Q: How does the starting minibinder sit on its target, a DUF2283 domain-containing protein from Thermococci?

Target: MEIIIDKFKPKVTRPFKRKNEYWVKLIDEKEGEFIMKFKTPLEAEDAIYGLLDLQVYGGKVKLKVREGNVIEDLEVLELYKPSAKELVDEYFTD

Starting binder: LSPELRALYAEYRELEGLRDRSMAVLERHPNSQMGKIAIFILALIEMNLARASRKIEIVQEMEAAQ

The predicted pose of the binder on its target:
């Protein structure tokens, strides 16, 4: 099932081992809890690093979910990160 | 130092550079529209510094637990 969530800003847990897999829980104040499952701890860590901006800025995402809350795929459609660099470069040219 | 933390520290240092540039503009033009723009941009930079710092904290905690 594919769903679009606006202003998704999950807290992301460290990887934990369950049933010979590595799970990461994504906890959003509005939408509740989701699970990502990985075969290796390295894959789980890479996913957490890829979610850092989402955790601190929030964004619009498209989730492919199964069994109600297991994320098979997460696509960030828009990240709500203001760009200070673009403003500095635009206004304060040398 | 891990590649992940190195990248985050580089992000933080870039923001510090942007802050220094914006502060210099404010110092040279304190009573002008350019100075008002610099104050606004400095507020944005501080927000981004807090976010970058938060990302560093998250990664530090993950790597310390390994």
């Amino acid at each position: 099932m594919e769903i679009i969530i606006d202003k998704f800003k999950p807290k992301v847990t460290r990887p934990f081992k369950r049933k010979n897999e590595y799970w990461v829980k994504l906890i959003d104040e509005k939408e509740g809890e989701f699970i990502m499952k990985f075969k290796t701890p390295l894959e789980a860590e890479d996913a957490i690093y890829g979610l850092l901006d989402l955790q601190v800025y929030g964004g619009k995402v498209k989730l492919k979910v199964r069994e109600g809350n297991v994320i098979e795929d997460l696509e960030v459609l828009e990240l709500y990160k203001p760009s200070a660099k673009e403003l500095v470069d635009e206004y304060f040219t040398d | 130092l891990s590649p992940e933390l190195r990248a985050l520290y580089a992000e933080y240092r870039e923001l510090e550079g942007l802050r220094d540039r914006s502060m210099a503009v404010l110092e040279r033009h304190p009573n002008s529209q350019m100075g008002k723009i610099a104050i606004f941009i400095l507020a944005l930079i501080e927000m981004n510094l807090a976010r970058a710092s938060r990302k560093i904290e998250i990664v530090q905690e993950m790597e310390a637990a390994q």

A: Two binder helices share the interface. On helix 1, E11 and R21 form salt bridges with target K81 and D89, with L18 between them. Helix 2 runs from target F92 past P82 to V56, D53 and Y49. These structures and all binding effects are predictions, not measurements, and may be mistaken.

Q: Take that as the reference, to be replaced whenever a mutant improves on it. What does E11I do?

A: It is predicted to be harmful. Isoleucine cannot keep the salt bridge to target K81, a plausible cause, though the mutant has no reliable pose to inspect.

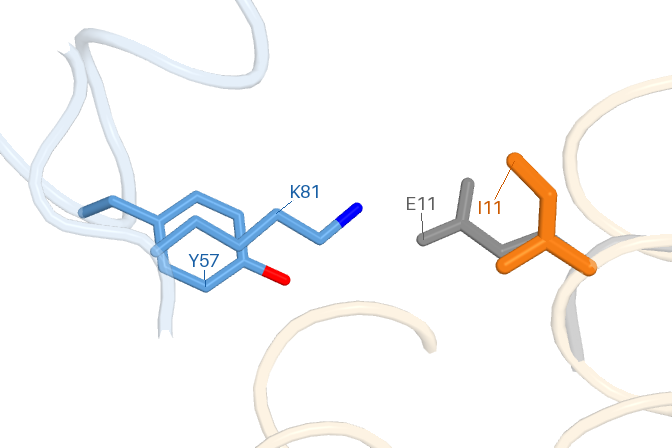
E11I overlaid on the reference pose near target Y57 and K81, with the old side chain gray, the new orange and target residues blue. Only one of the repeated predictions is pictured each time, with dashes for its possible hydrogen bonds; some don't hold up in repeat predictions, and the text doesn't count them.

Q: And R21G?

A: The calculation disfavors it, and placement becomes uncertain. Glycine removes the side chain that pairs with target D89 and may also loosen helix 1.

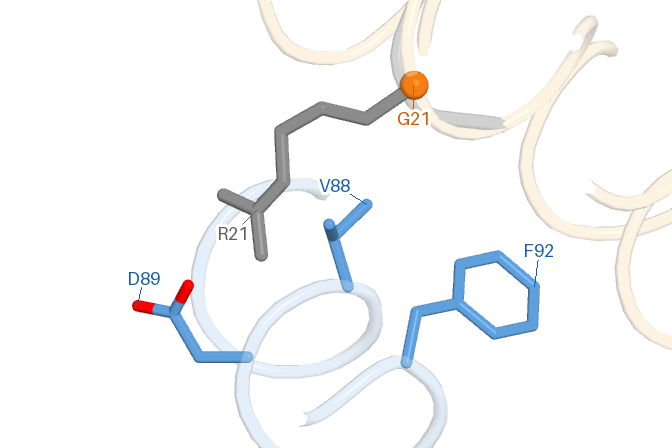
R21G overlaid on the reference pose, beside target V88, D89 and F92.

Q: What about L18T?

A: It is predicted to be harmless but no improvement, so the reference stays. Leucine lies against target K85 and V88, while the smaller threonine keeps only V88. Binder R21 also reaches V88, perhaps compensating, although it nears the like-charged target K85.

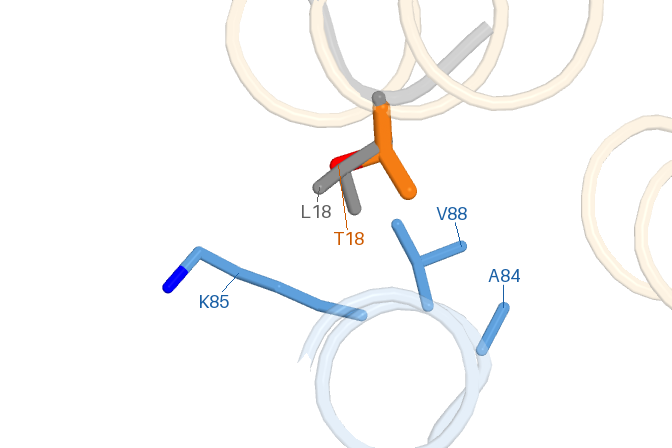
L18T with target A84, K85 and V88.

Q: How do M47K and R51H fare together?

A: They are strongly favored by the calculation, and this mutant becomes the reference. On helix 2, M47 has no stable partner, whereas K47 rests on target Y57. H51 gives up arginine's hydrogen bond to the target V56 backbone, but still touches V56 and Y57, adds L52 and hydrogen-bonds to D53. Binder N48 switches its hydrogen bond from the target P82 backbone to Y57. The pair seems to fit this partly polar patch better, but neither edit can be credited alone.

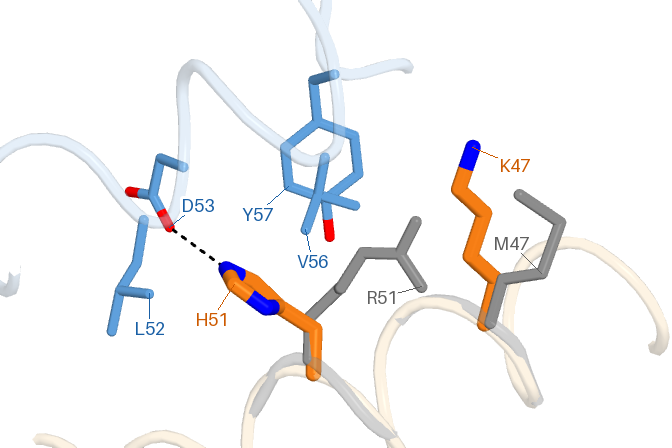
M47K and R51H with target L52, D53, V56 and Y57, the old binder overlaid on the new pose.

Q: From there, what does E14A do?

A: It is disfavored by the calculation. E14 on helix 1 only grazes target K85, and alanine makes no lasting contact. Binder K47 also leaves target Y57, so the cost may be indirect.

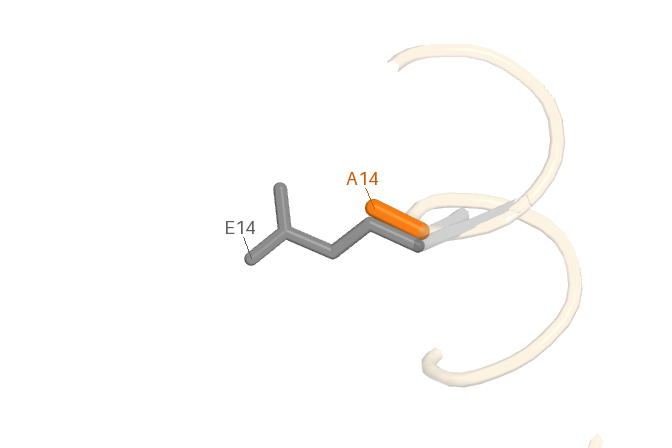
E14A, the old binder overlaid on the new pose, with no target residue close enough to draw.

Q: How about A38S?

A: It is predicted to be very harmful, leaving no trustworthy pose. A38 on helix 2 sits against target F92, where a hydroxyl would probably be buried without a hydrogen-bond partner.

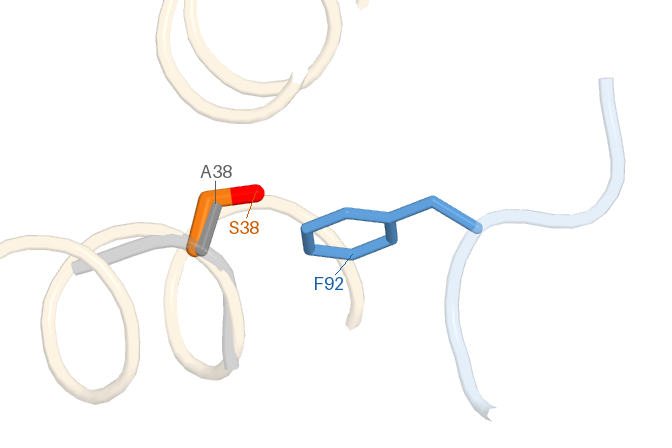
A38S overlaid on the reference pose, beside target F92.

Q: What happens with K55L?

A: The calculation strongly disfavors it and cannot place the binder reliably. K55 on helix 2 lies along target Y49 and forms a salt bridge with D53. Leucine offers hydrocarbon for the ring but no charge for the acid.

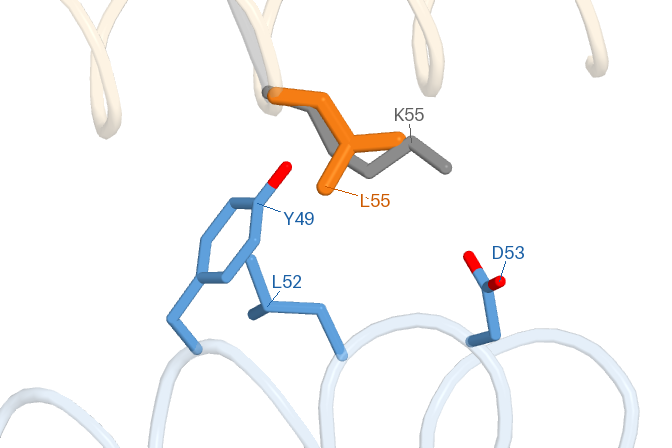
K55L overlaid on the reference pose, near target Y49, L52 and D53.

Q: And K55R?

A: This too is predicted to be very harmful, with no dependable pose. Charge alone is apparently insufficient: arginine's broad, flat tip may not fit where lysine meets target Y49 and D53.

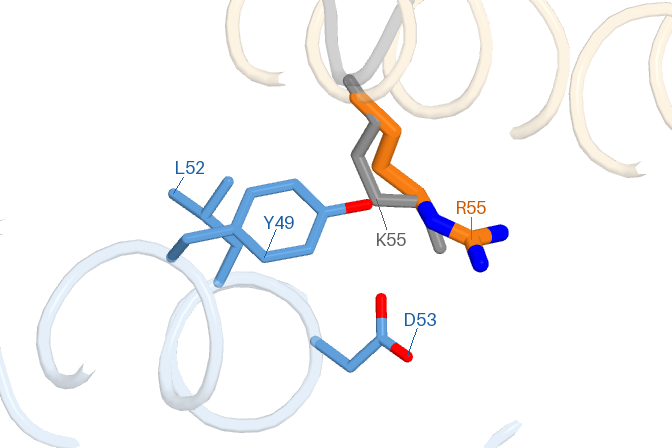
K55R overlaid on the reference pose, near target Y49, L52 and D53.

Q: What does L18H do?

A: It is heavily disfavored, and the binding pose is unresolved. In this reference L18 nestles against target A84, K85 and V88, a largely hydrocarbon surface that probably suits a rigid, polar ring poorly.

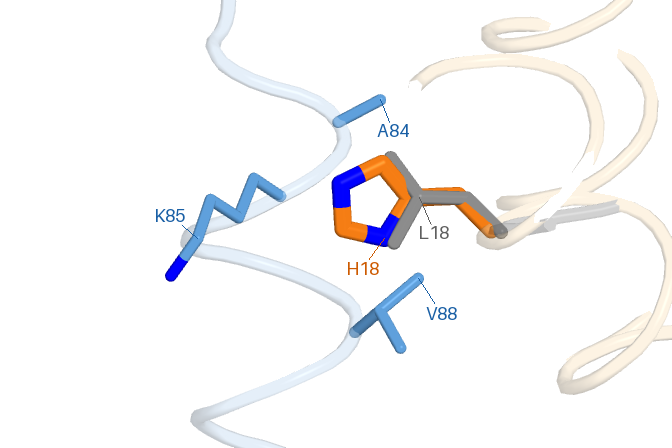
L18H overlaid on the reference pose, facing target A84, K85 and V88.

Q: What about E14Y with L44M?

A: The pair is predicted to be very harmful. Tyrosine adds bulk where E14 skims target K85, and methionine replaces a branched side chain touching target P82 and A84. Without a credible pose, the blame cannot be divided.

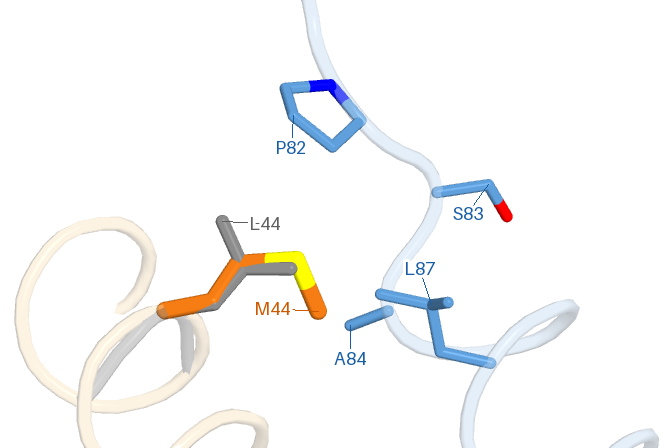
L44M overlaid on the reference pose, near target P82, S83, A84 and L87.

Q: And A38I?

A: The calculation strongly disfavors it, with no clear placement. Isoleucine is nonpolar but may crowd target F92. Taken with serine, it suggests that this spot needs something both small and nonpolar.

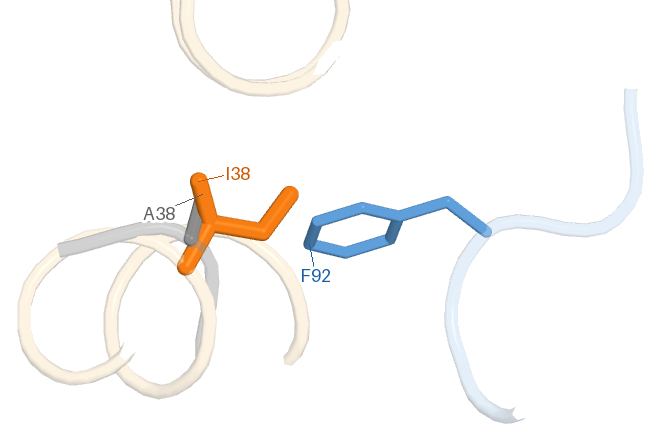
A38I overlaid on the reference pose, beside target F92.

Q: How does L44I fare?

A: It is predicted to be helpful and joins M47K and R51H in the reference. This helix 2 position keeps target P82 and trades A84 for L87. Binder N48 regains its hydrogen bond to the target P82 backbone, although binder R21 slips off target V88. Branching nearer the backbone may seat the helix better.

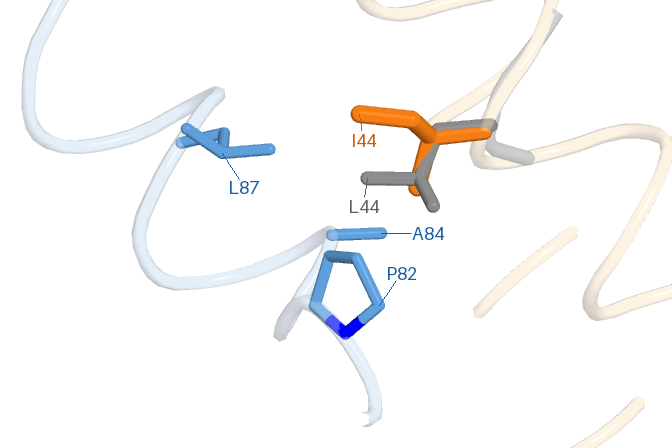
L44I with target P82, A84 and L87.

Q: What does L8F do?

A: It is sharply disfavored by the calculation. L8 on helix 1 only brushes target Y49. Phenylalanine reaches target L52, but binder K55 loses its contact with Y49, so the larger ring may disturb more useful packing than it adds.

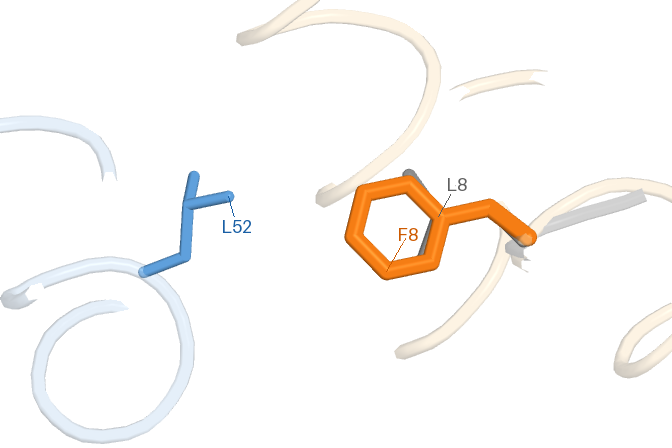
L8F with target L52, the old binder overlaid on the new pose.

Q: What about E11Q plus K47L?

A: Together they are predicted to be harmful. Q11 loses the salt bridge to target K81, while L47 keeps target Y57 and adds V56. The contacts gained with L44I also disappear. The lost charge echoes E11I, but neither edit is isolated here.

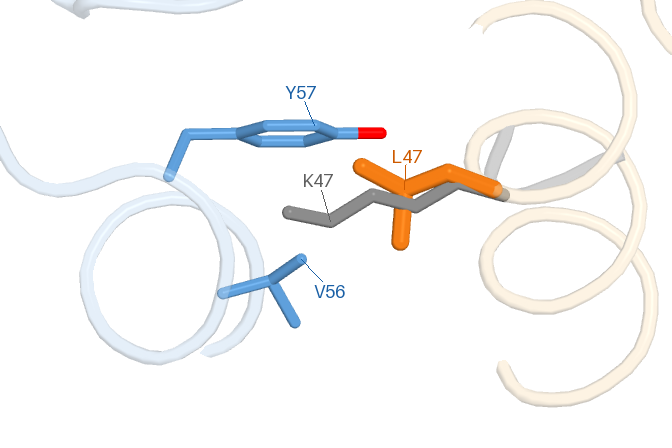
K47L with target V56 and Y57.

Q: And E14W with K55M?

A: The calculation strongly disfavors this mutant. Where glutamate hardly meets the target, tryptophan hydrogen-bonds to its Y57 and touches K81, P82, L87 and Y91. However, the binder sits differently, and M55 holds neither target Y49 nor D53. An extensive new contact need not make a better interface.

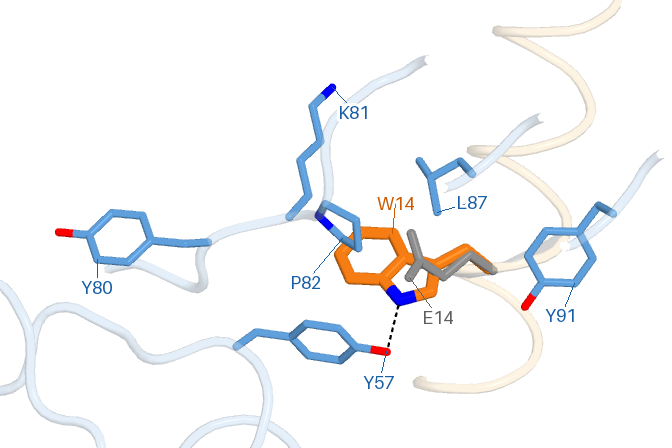
E14W with target Y57, Y80, K81, P82, L87 and Y91, the old binder overlaid on the new pose.

Q: What happens with H51Q?

A: It is favored by the calculation and carried into the reference. Like histidine, glutamine hydrogen-bonds to target D53 and lies against V56 and Y57, but it also hydrogen-bonds to the L52 backbone. Binder K47 gains target V56. The flexible amide probably reaches both polar partners more easily than a ring does.

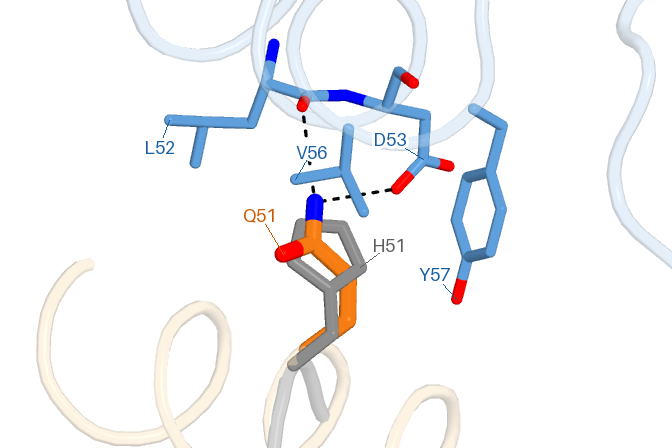
H51Q with target L52, D53, V56 and Y57.

Q: How about E4R with R21I?

A: The combination is predicted to be very harmful. On helix 1, E4's hydrogen bond to target Y49 becomes simple packing, and I21 trades the salt bridge with target D89 for contact with V88 and F92. Binder K47 also loses target V56 and Y57. The new packing seemingly fails to repay these losses, though either edit could be responsible.

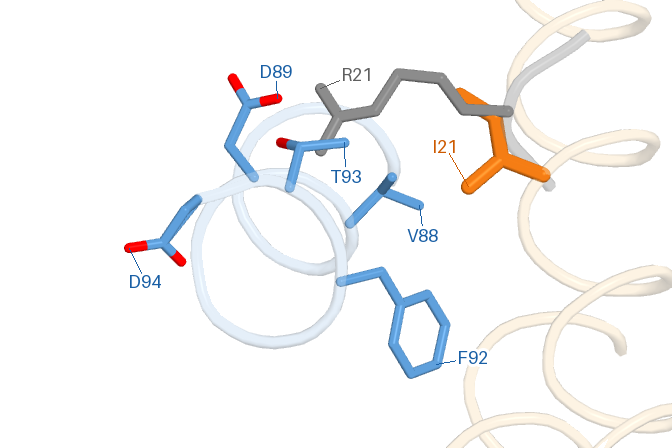
R21I with target V88, D89, F92, T93 and D94.

Q: And L18E?

A: It is strongly disfavored, with no convincing pose. Glutamate might pair with target K85, but putting a charge against A84 and V88, where leucine sits, probably costs more.

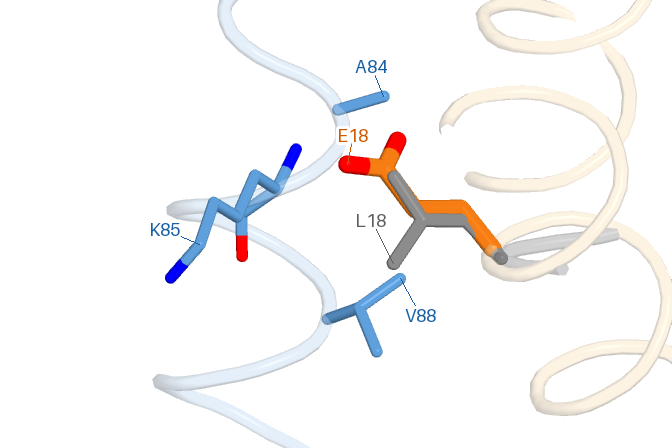
L18E overlaid on the reference pose, facing target A84, K85 and V88.

Q: What does K55M do alone?

A: It is predicted to be harmful. Methionine still touches target Y49 and D53, and binder M62 gains Y49, but the salt bridge is gone. A slender chain seems to preserve the fit without replacing the charge.

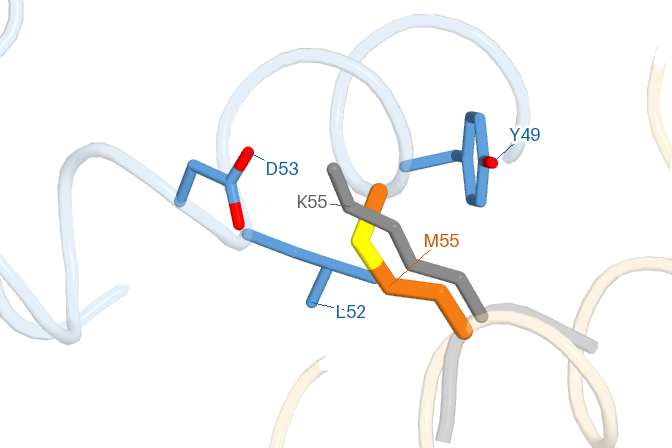
K55M with target Y49, L52 and D53.

Q: Which design comes out best?

A: The one carrying L44I, M47K and R51Q, the last reached through histidine. The calculation strongly favors it over the start and models its interface with confidence.

Its sequence: LSPELRALYAEYRELEGLRDRSMAVLERHPNSQMGKIAIFILAIIEKNLAQASRKIEIVQEMEAAQ

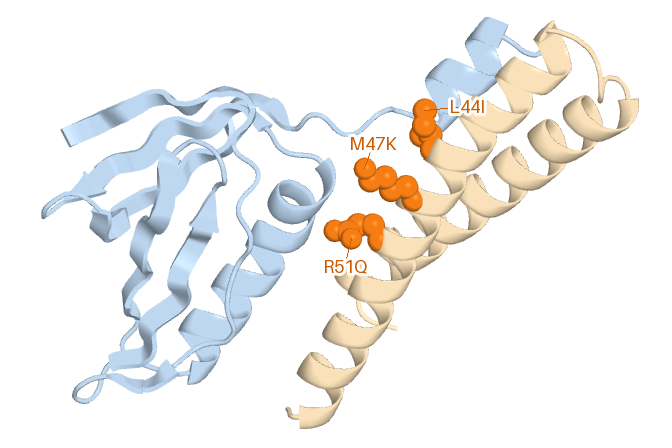
The final complex, with the target pale blue, the binder pale orange and the side chains from L44I, M47K and R51Q as orange spheres.

Q: So what does this target want from a binder?

A: The predictions favor a nonpolar face over the target stretch from P82 to F92, supplied by binder L18, V25, M34, I37, I41 and I44. Position 38 does best as alanine, 44 prefers isoleucine to leucine, and 18 tolerates threonine but not histidine or glutamate.

Around target D53, V56 and Y57, they favor side chains that combine packing with polar ends: binder Q51, alongside K47 and N48. They also favor keeping the salt bridges from binder E11, R21 and K55 to target K81, D89 and D53 respectively, with lysine specifically at 55.

They argue against trading those charges for nonpolar contacts, trimming binder E14 to alanine, or putting phenylalanine at binder position 8, even though those two positions make little contact in the reference.